# Recognizing the active-site loops of thioredoxin with a helical minibinder

A binding site made largely of loops poses a mixed chemical problem. Exposed nonpolar side chains lie among charged residues and backbone groups that hydrogen-bond with water, and a partner must fit their shape while paying for the water it displaces. The surface around the active site of thioredoxin, a small protein that reduces disulfide bonds, is a site of this kind.

The thioredoxin target had this sequence: MALEITDATFDEVVLKSDKPVVVDFWAAWCGPCRMVGPIIEEVSAEYDGKAVVGKVDVDANQEFAAKYGVRNIPTVLVFKNGEIVNRQVGVSPKKVYTDAIDAVL

The starting binder, a helical miniprotein of 87 residues, was: GEEEEERIERIAEEFLRRAGLPKRDAEIRAWNVKYILGLGLKPEELDRMLREAEELLREKYKKEGEEMQRRLREAWRRLREEVRKLQ

The two are predicted to dock like this:
Amino acid sequence: MALEITDATFDEVVLKSDKPVVVDFWAAWCGPCRMVGPIIEEVSAEYDGKAVVGKVDVDANQEFAAKYGVRNIPTVLVFKNGEIVNRQVGVSPKKVYTDAIDAVL
Amino acid sequence: GEEEEERIERIAEEFLRRAGLPKRDAEIRAWNVKYILGLGLKPEELDRMLREAEELLREKYKKEGEEMQRRLREAWRRLREEVRKLQ
Repeated sequence: MALEITDATFDEVVLKSDKPVVVDFWAAWCGPCRMVGPIIEEVSAEYDGKAVVGKVDVDANQEFAAKYGVRNIPTVLVFKNGEIVNRQVGVSPKKVYTDAIDAVL
Repeated sequence: GEEEEERIERIAEEFLRRAGLPKRDAEIRAWNVKYILGLGLKPEELDRMLREAEELLREKYKKEGEEMQRRLREAWRRLREEVRKLQ
């Protein structure tokens, strides 16, 4: 449901999107990241057609994590028109993410 | 408390860098250890998360050879000893 986003696809999927984009920066070794994943999948289902929801595995895809200063995971960034409009470090309640999307629909 | 959690972060980064991890990888993993400590998990859940993180760390660096594996096991063992002192 949430898209896999890579260094090769980030520009097209995230930066050029005409919708808000939620990007979950994660890694398999990150226990707390597993708490965010299910929340992100719920958001993906709820916002189908309204927002793009995706995940970046920082072990395999380092370019945009570095560009946006993601030094902590989980980190969720919300983009609109190619710009970061919200940044959440750590595990947040679902409402935090949905409010951030709603603010830029 | 928070001061001890930040000490653990610094120790974890140091141990991982000395074991051979690139600076960026050591930093992000060390922060994650500190973050896990701050979650207030039961001891068995904390232990499970740290063991899983070690297993996957060693898998990521498996191609680096047996000496790297020994260093990672020792680094993580020392880290877990420091964490247990807070328990």

The binder's second helix lay across target Trp29 and Pro32 and reached the segments around target Ile73 and Val91, while its third helix ran alongside. Each new design was made from the running best and compared with it. All structures and binding effects described here were predicted by computation, and none was measured.

## Beside target Trp29 and Met35

The first design put valine in place of binder Arg29 and arginine in place of binder Leu39, and it ranked far better than the start, becoming the running best. Arg29 had rested against target Trp29 and formed a salt bridge with target Asp59. Valine kept the contact with the ring and gave up the bridge. Arg39 lay against target Met35, whereas the leucine had only grazed that residue and target Pro32.

Nearby, binder Asp25 gained contact with target Trp29 and binder Asn32 with target Pro32. Binder Arg24 moved from target Ala66 and Val70 to Gln62, and binder Ile28 left target Arg71. This design alone could not apportion the gain between its two mutations.

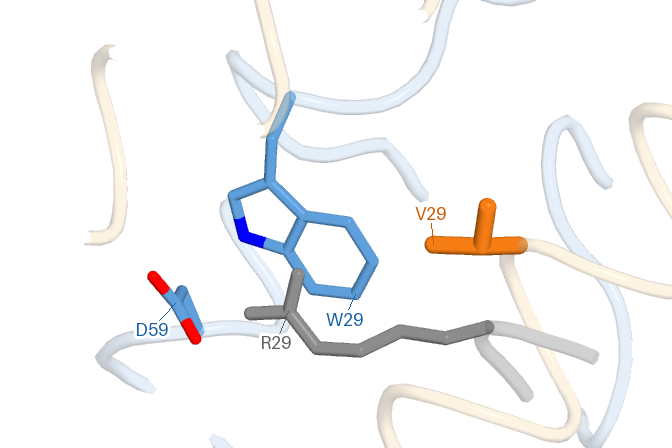
Valine in place of binder Arg29 near target Trp29 and Asp59, with the old side chain gray, the new one orange and target residues blue. Throughout, dashed lines are the polar contacts of just the one model drawn; the text follows the consensus of the predictions, so the two can differ.

With leucine back in place of binder Arg39, predicted affinity rose, and this design became the running best. Both side chains touched target Met35, but leucine probably suited the nonpolar methionine better because it brought no charge. The binder now differed from the start only by Val29, which identified that mutation as the source of the earlier gain. A compact hydrocarbon beside the target's indole ring was apparently worth more than the arginine and its salt bridge.

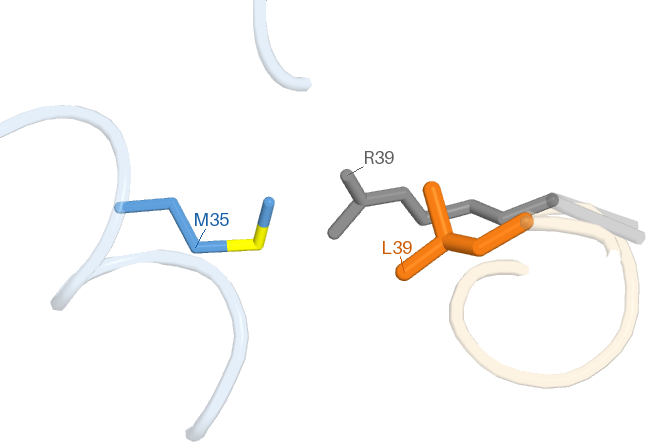
Leucine in place of binder Arg39, beside target Met35.

## Over target Pro32 and behind the binding face

Leucine in place of binder Ile36 left predicted affinity about the same, and the running best kept isoleucine. Either isomer rested on target Pro32, suggesting that the proline ring was indifferent to where the side chain branched.

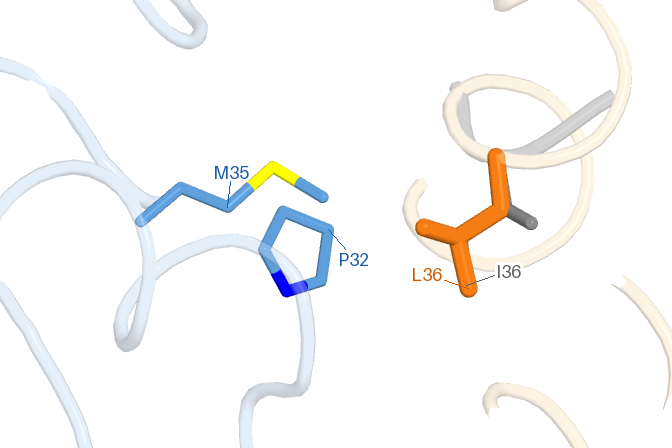
Leucine in place of binder Ile36, with target Pro32 and Met35.

Threonine in place of binder Ile36 also ranked about level with the running best and was not adopted. The smaller, more polar residue only brushed target Pro32, but binder Leu39 now reached that ring, and binder Asn32 met target Trp29 and Cys30. Binder Arg24 lost a hydrogen bond to the backbone of target Val58, and binder Asp25 drew away from target Trp29 and Asp59. These gains and losses may have roughly cancelled.

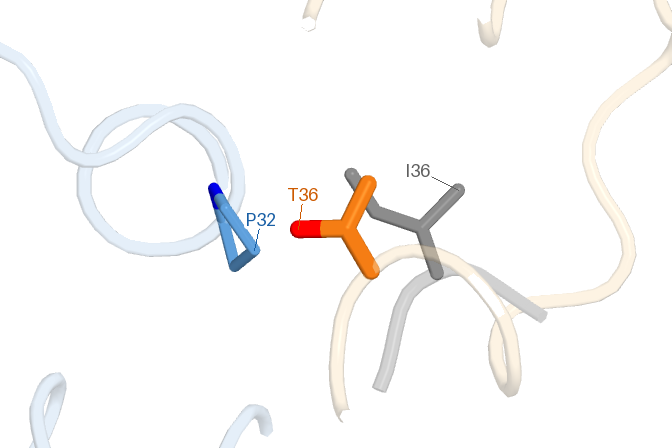
Threonine in place of binder Ile36, beside target Pro32.

Computed binding went up with phenylalanine in place of binder Trp76, and the mutation was carried forward. Neither residue, on the fourth helix, made a lasting contact with the target. Elsewhere, binder Met49 gained contact with target Gly31, binder Leu57 with target Trp29 and binder Arg24 with target Val58, while binder Lys60 left target Trp29. The effect was presumably indirect, with the smaller ring letting the binding helices settle differently.

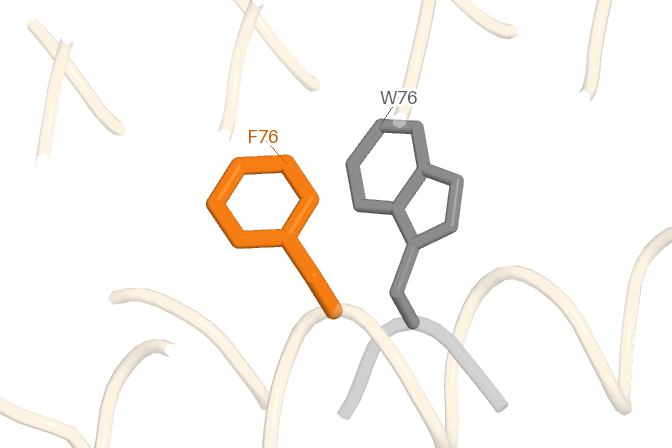
Phenylalanine in place of binder Trp76, with no target residue near enough to be drawn.

The design with phenylalanine in place of binder Ile36 ranked worse and was set aside. Isoleucine had touched only target Pro32, whereas the aromatic ring spread over target Gly31, Pro32 and Met35, and binder Met49 lost its contact with that glycine. Since leucine and threonine had been tolerated, crowding was a plausible cause: a side chain can touch more of the target while displacing a useful neighbour.

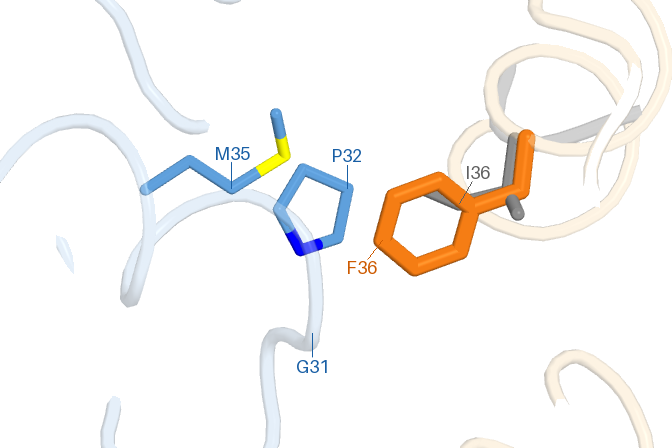
Phenylalanine in place of binder Ile36, with target Gly31, Pro32 and Met35.

## The third helix against target Ala28 and Trp29

Predicted affinity fell with arginine in place of binder Leu56, so leucine stayed. Arginine still lay against target Ala28 and Trp29. Binder Met49 gained contact with target Met35, and binder Asp25 lost contact with target Trp29. The arginine's methylene groups probably imitated leucine only in part, while bringing a charge to a nonpolar patch.

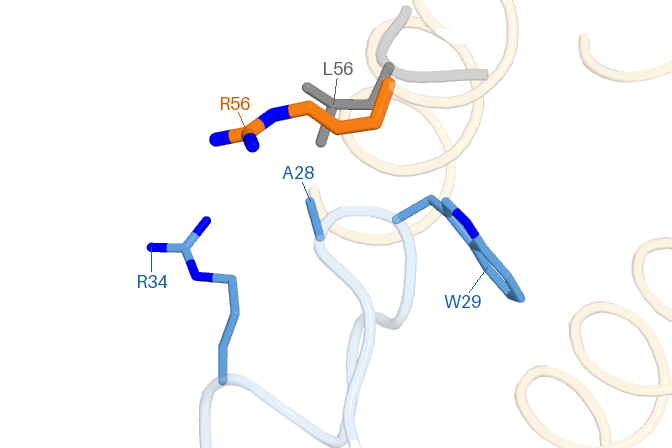
Arginine in place of binder Leu56, with target Ala28, Trp29 and Arg34.

Alanine in place of binder Leu56 ranked far worse and was likewise dropped. It too touched target Ala28 and Trp29, but a methyl group buries much less surface than a leucine side chain. Binder Arg24 lost its nonpolar contact with target Val58, and binder Asp25 withdrew from target Trp29 and Asp59, although binder Asn32 reached the tryptophan. Together, the two mutations suggested that this position needed nonpolar bulk.

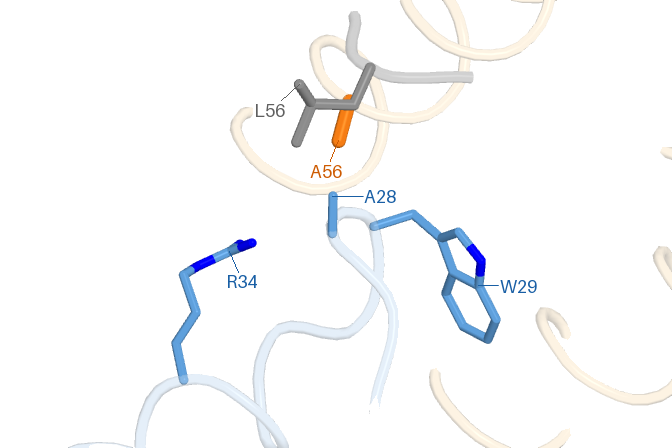
Alanine in place of binder Leu56, with target Ala28, Trp29 and Arg34.

## The loop at target Gly90 and Val91

With arginine in place of binder Tyr35, computed binding went down sharply, and the tyrosine was retained. It had fitted against target Pro32, Gly90 and Val91 and made a hydrogen bond to the Val91 backbone. The mutant could not be placed reliably on the target, so its contacts were unknown. Arginine can donate hydrogen bonds, but it probably could not replace a rigid ring that both covered the proline and positioned a polar group.

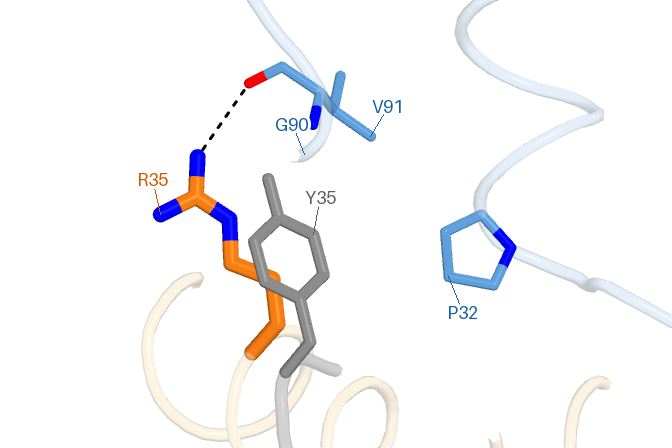
Arginine in place of binder Tyr35, with target Pro32, Gly90 and Val91.

## Between target Trp29 and Asp59

A design combining valine in place of binder Asp25 with tryptophan in place of binder Leu57 had far lower predicted affinity, and neither mutation was kept. Both original residues had touched target Trp29, and Asp25 had also sat near the like charge of target Asp59. No dependable binding geometry emerged for the mutant. Any relief of repulsion may have been outweighed by crowding from the new tryptophan, or the aspartate may have been useful in itself. The two effects could not be separated.

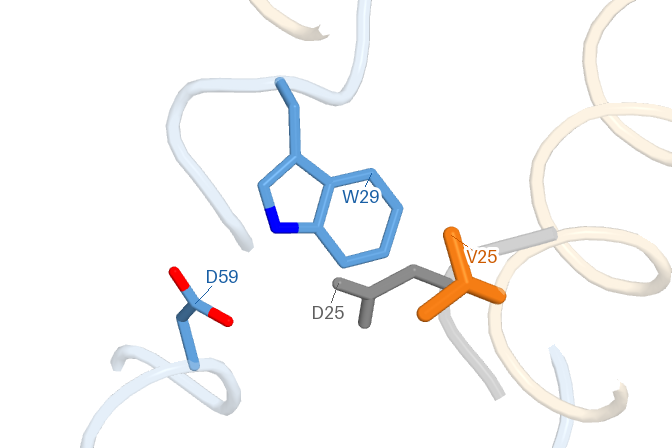
Valine in place of binder Asp25, with target Trp29 and Asp59.

Glutamine in place of binder Lys60 ranked far worse, leaving the running best unchanged. Lysine had lain against target Asp59 and formed a salt bridge with it, and with the shorter, neutral amide the arrangement of the complex became uncertain. The charge pair seemed important, perhaps especially because binder Arg29 was gone and binder Asp25 remained close to the same target carboxylate.

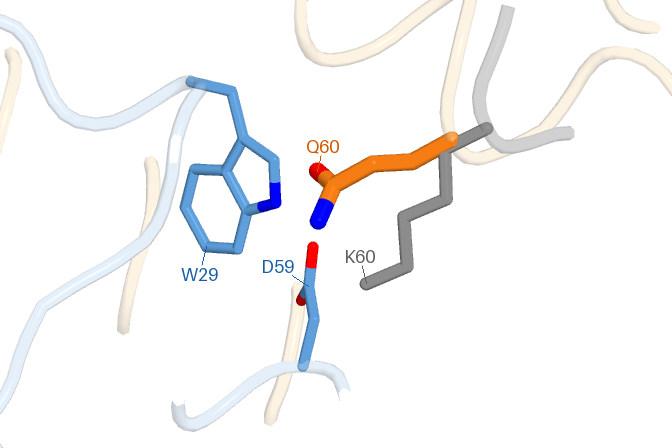
Glutamine in place of binder Lys60, laid onto the earlier design's pose, with target Trp29 and Asp59.

Predicted affinity fell steeply with glutamate in place of binder Val29, and the mutation was discarded. Valine had offered a hydrocarbon surface to target Trp29, whereas the glutamate design had no well-defined position on the target. A carboxylate here would probably lose hydration against the indole ring and add negative charge near target Asp59.

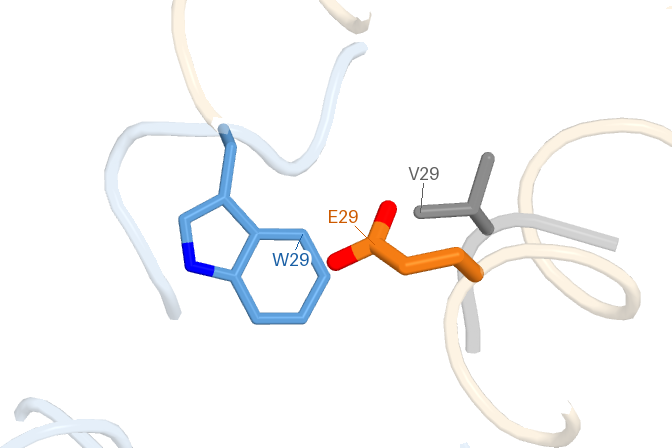
Glutamate in place of binder Val29, laid onto the earlier design's pose, beside target Trp29.

## The middle of the second helix

Glycine in place of binder Ile28, together with phenylalanine in place of binder Trp31, ranked far worse and was not carried forward. Ile28 had touched target Trp29 and Ile73, and Trp31 had covered target Asn72 and Val89. The modelled complex was too uncertain to show what replaced these contacts. Glycine removes a side chain and tends to destabilize helices, while phenylalanine offers a smaller ring, so either or both could have been responsible.

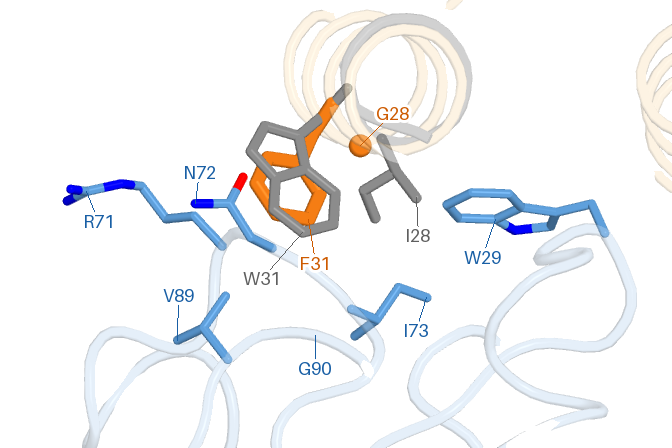
Phenylalanine in place of binder Trp31 and glycine in place of binder Ile28, with target Trp29, Arg71, Asn72, Ile73, Val89 and Gly90.

With histidine in place of binder Trp31 as the only mutation, predicted affinity was far lower, and tryptophan remained. Histidine kept the contact with target Asn72 but no longer reached target Val89. The breadth of the indole apparently mattered, since the smaller, more polar ring could not span both parts of the target.

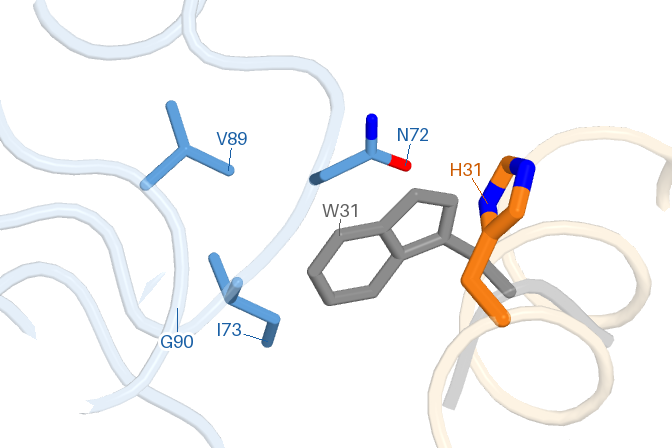
Histidine in place of binder Trp31, with target Asn72, Ile73, Val89 and Gly90.

Phenylalanine in place of binder Val29 sent computed binding far down and was rejected. Despite its size, it made only glancing contact with target Trp29, against which valine had sat steadily. Nonpolar character was evidently not enough. Arginine, glutamate and phenylalanine had all fared worse than valine, consistent with a space suited to a compact, uncharged side chain.

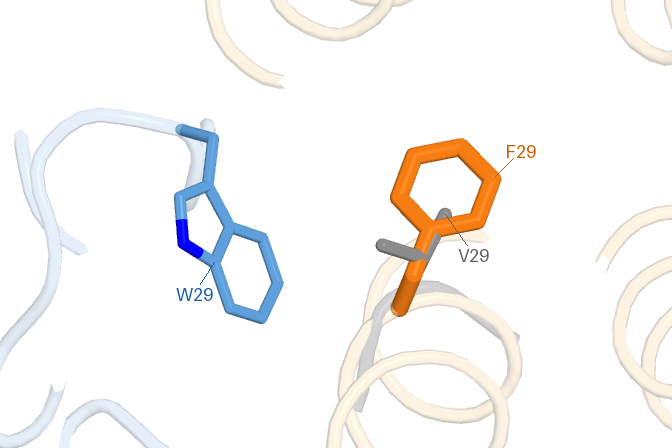
Phenylalanine in place of binder Val29, beside target Trp29.

The design with leucine in place of binder Asn32 ranked far worse, so asparagine was kept. It had touched target Pro32 and formed a hydrogen bond to the backbone of target Ile73, while the mutant gave no trustworthy bound structure. Leucine is similar in size but has no polar group on its side chain, and it would probably have covered the target backbone without replacing the lost bond.

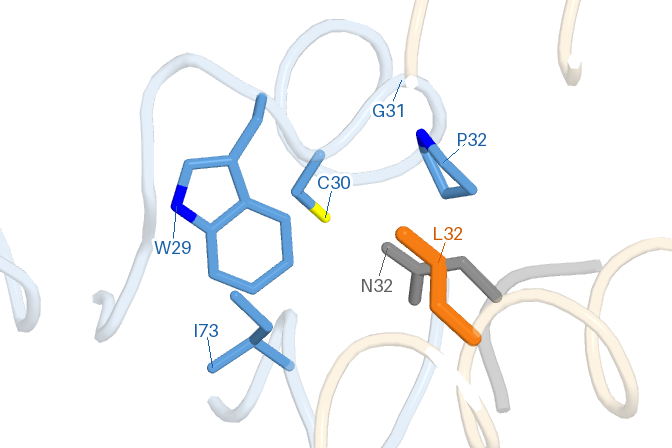
Leucine in place of binder Asn32, with target Trp29, Cys30, Gly31, Pro32 and Ile73.

Serine in place of binder Ile28 left computed binding essentially unchanged, and the running best stood. The nonpolar contacts with target Trp29 and Ile73 gave way to a hydrogen bond with the backbone of target Arg71. Binder Asn32 gained contact with target Trp29, binder Asp25 moved away from target Trp29 and Asp59, and binder Arg24 no longer rested against target Val58. The new bond may have offset the lost surface, so isoleucine was not the only workable choice here.

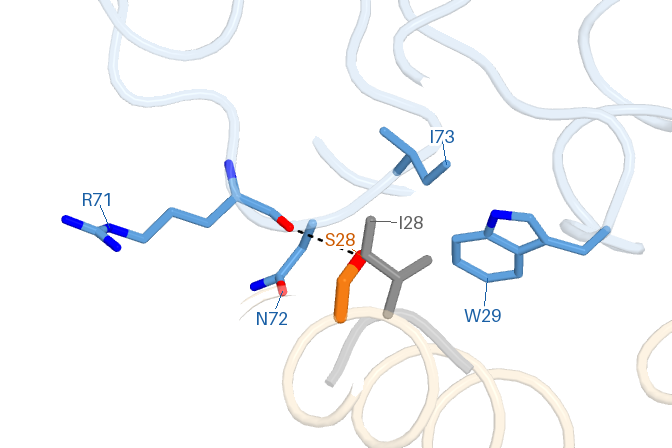
Serine in place of binder Ile28, with target Trp29, Arg71, Asn72 and Ile73.

## The interface as a whole

The best design overall carried valine in place of binder Arg29 and phenylalanine in place of binder Trp76. It ranked far better than the start, and its interface was predicted with confidence.

Its sequence was: GEEEEERIERIAEEFLRRAGLPKRDAEIVAWNVKYILGLGLKPEELDRMLREAEELLREKYKKEGEEMQRRLREAFRRLREEVRKLQ

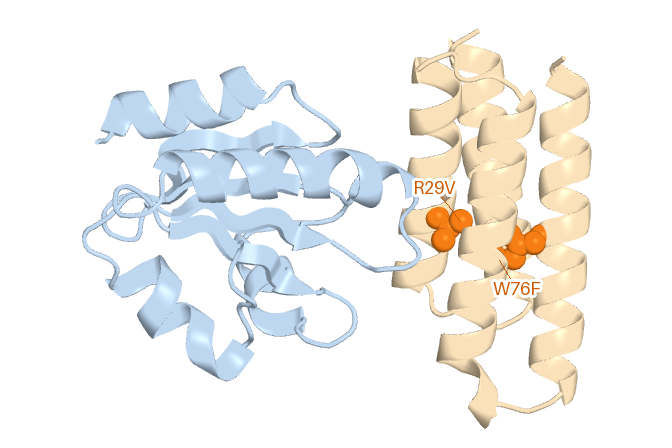
The whole final complex, with thioredoxin pale blue, the binder pale orange and the side chains that differ from the start as orange spheres.

The predictions favored a binder that surrounded target Trp29 with well-sized nonpolar groups, notably a compact valine at binder position 29 and a full leucine at 56, with binder Leu57 alongside. They also favored a broad aromatic ring at binder position 31 to span target Asn72 and Val89. The preferred polar residues on the binder were Asn32, bonded to the backbone of target Ile73, Tyr35, bonded to that of target Val91, and Lys60, paired with target Asp59.

Elsewhere on the binder, leucine was preferred to arginine at position 39, and phenylalanine to tryptophan at 76, away from the target. Position 36 accepted isoleucine, leucine or threonine, and position 28 accepted isoleucine or serine. The predictions argued against charge at binder positions 29 and 56, bulky rings at 29 and 36, smaller side chains at 31 and 56, and giving up the hydrogen bonds or salt bridge made by positions 32, 35 and 60.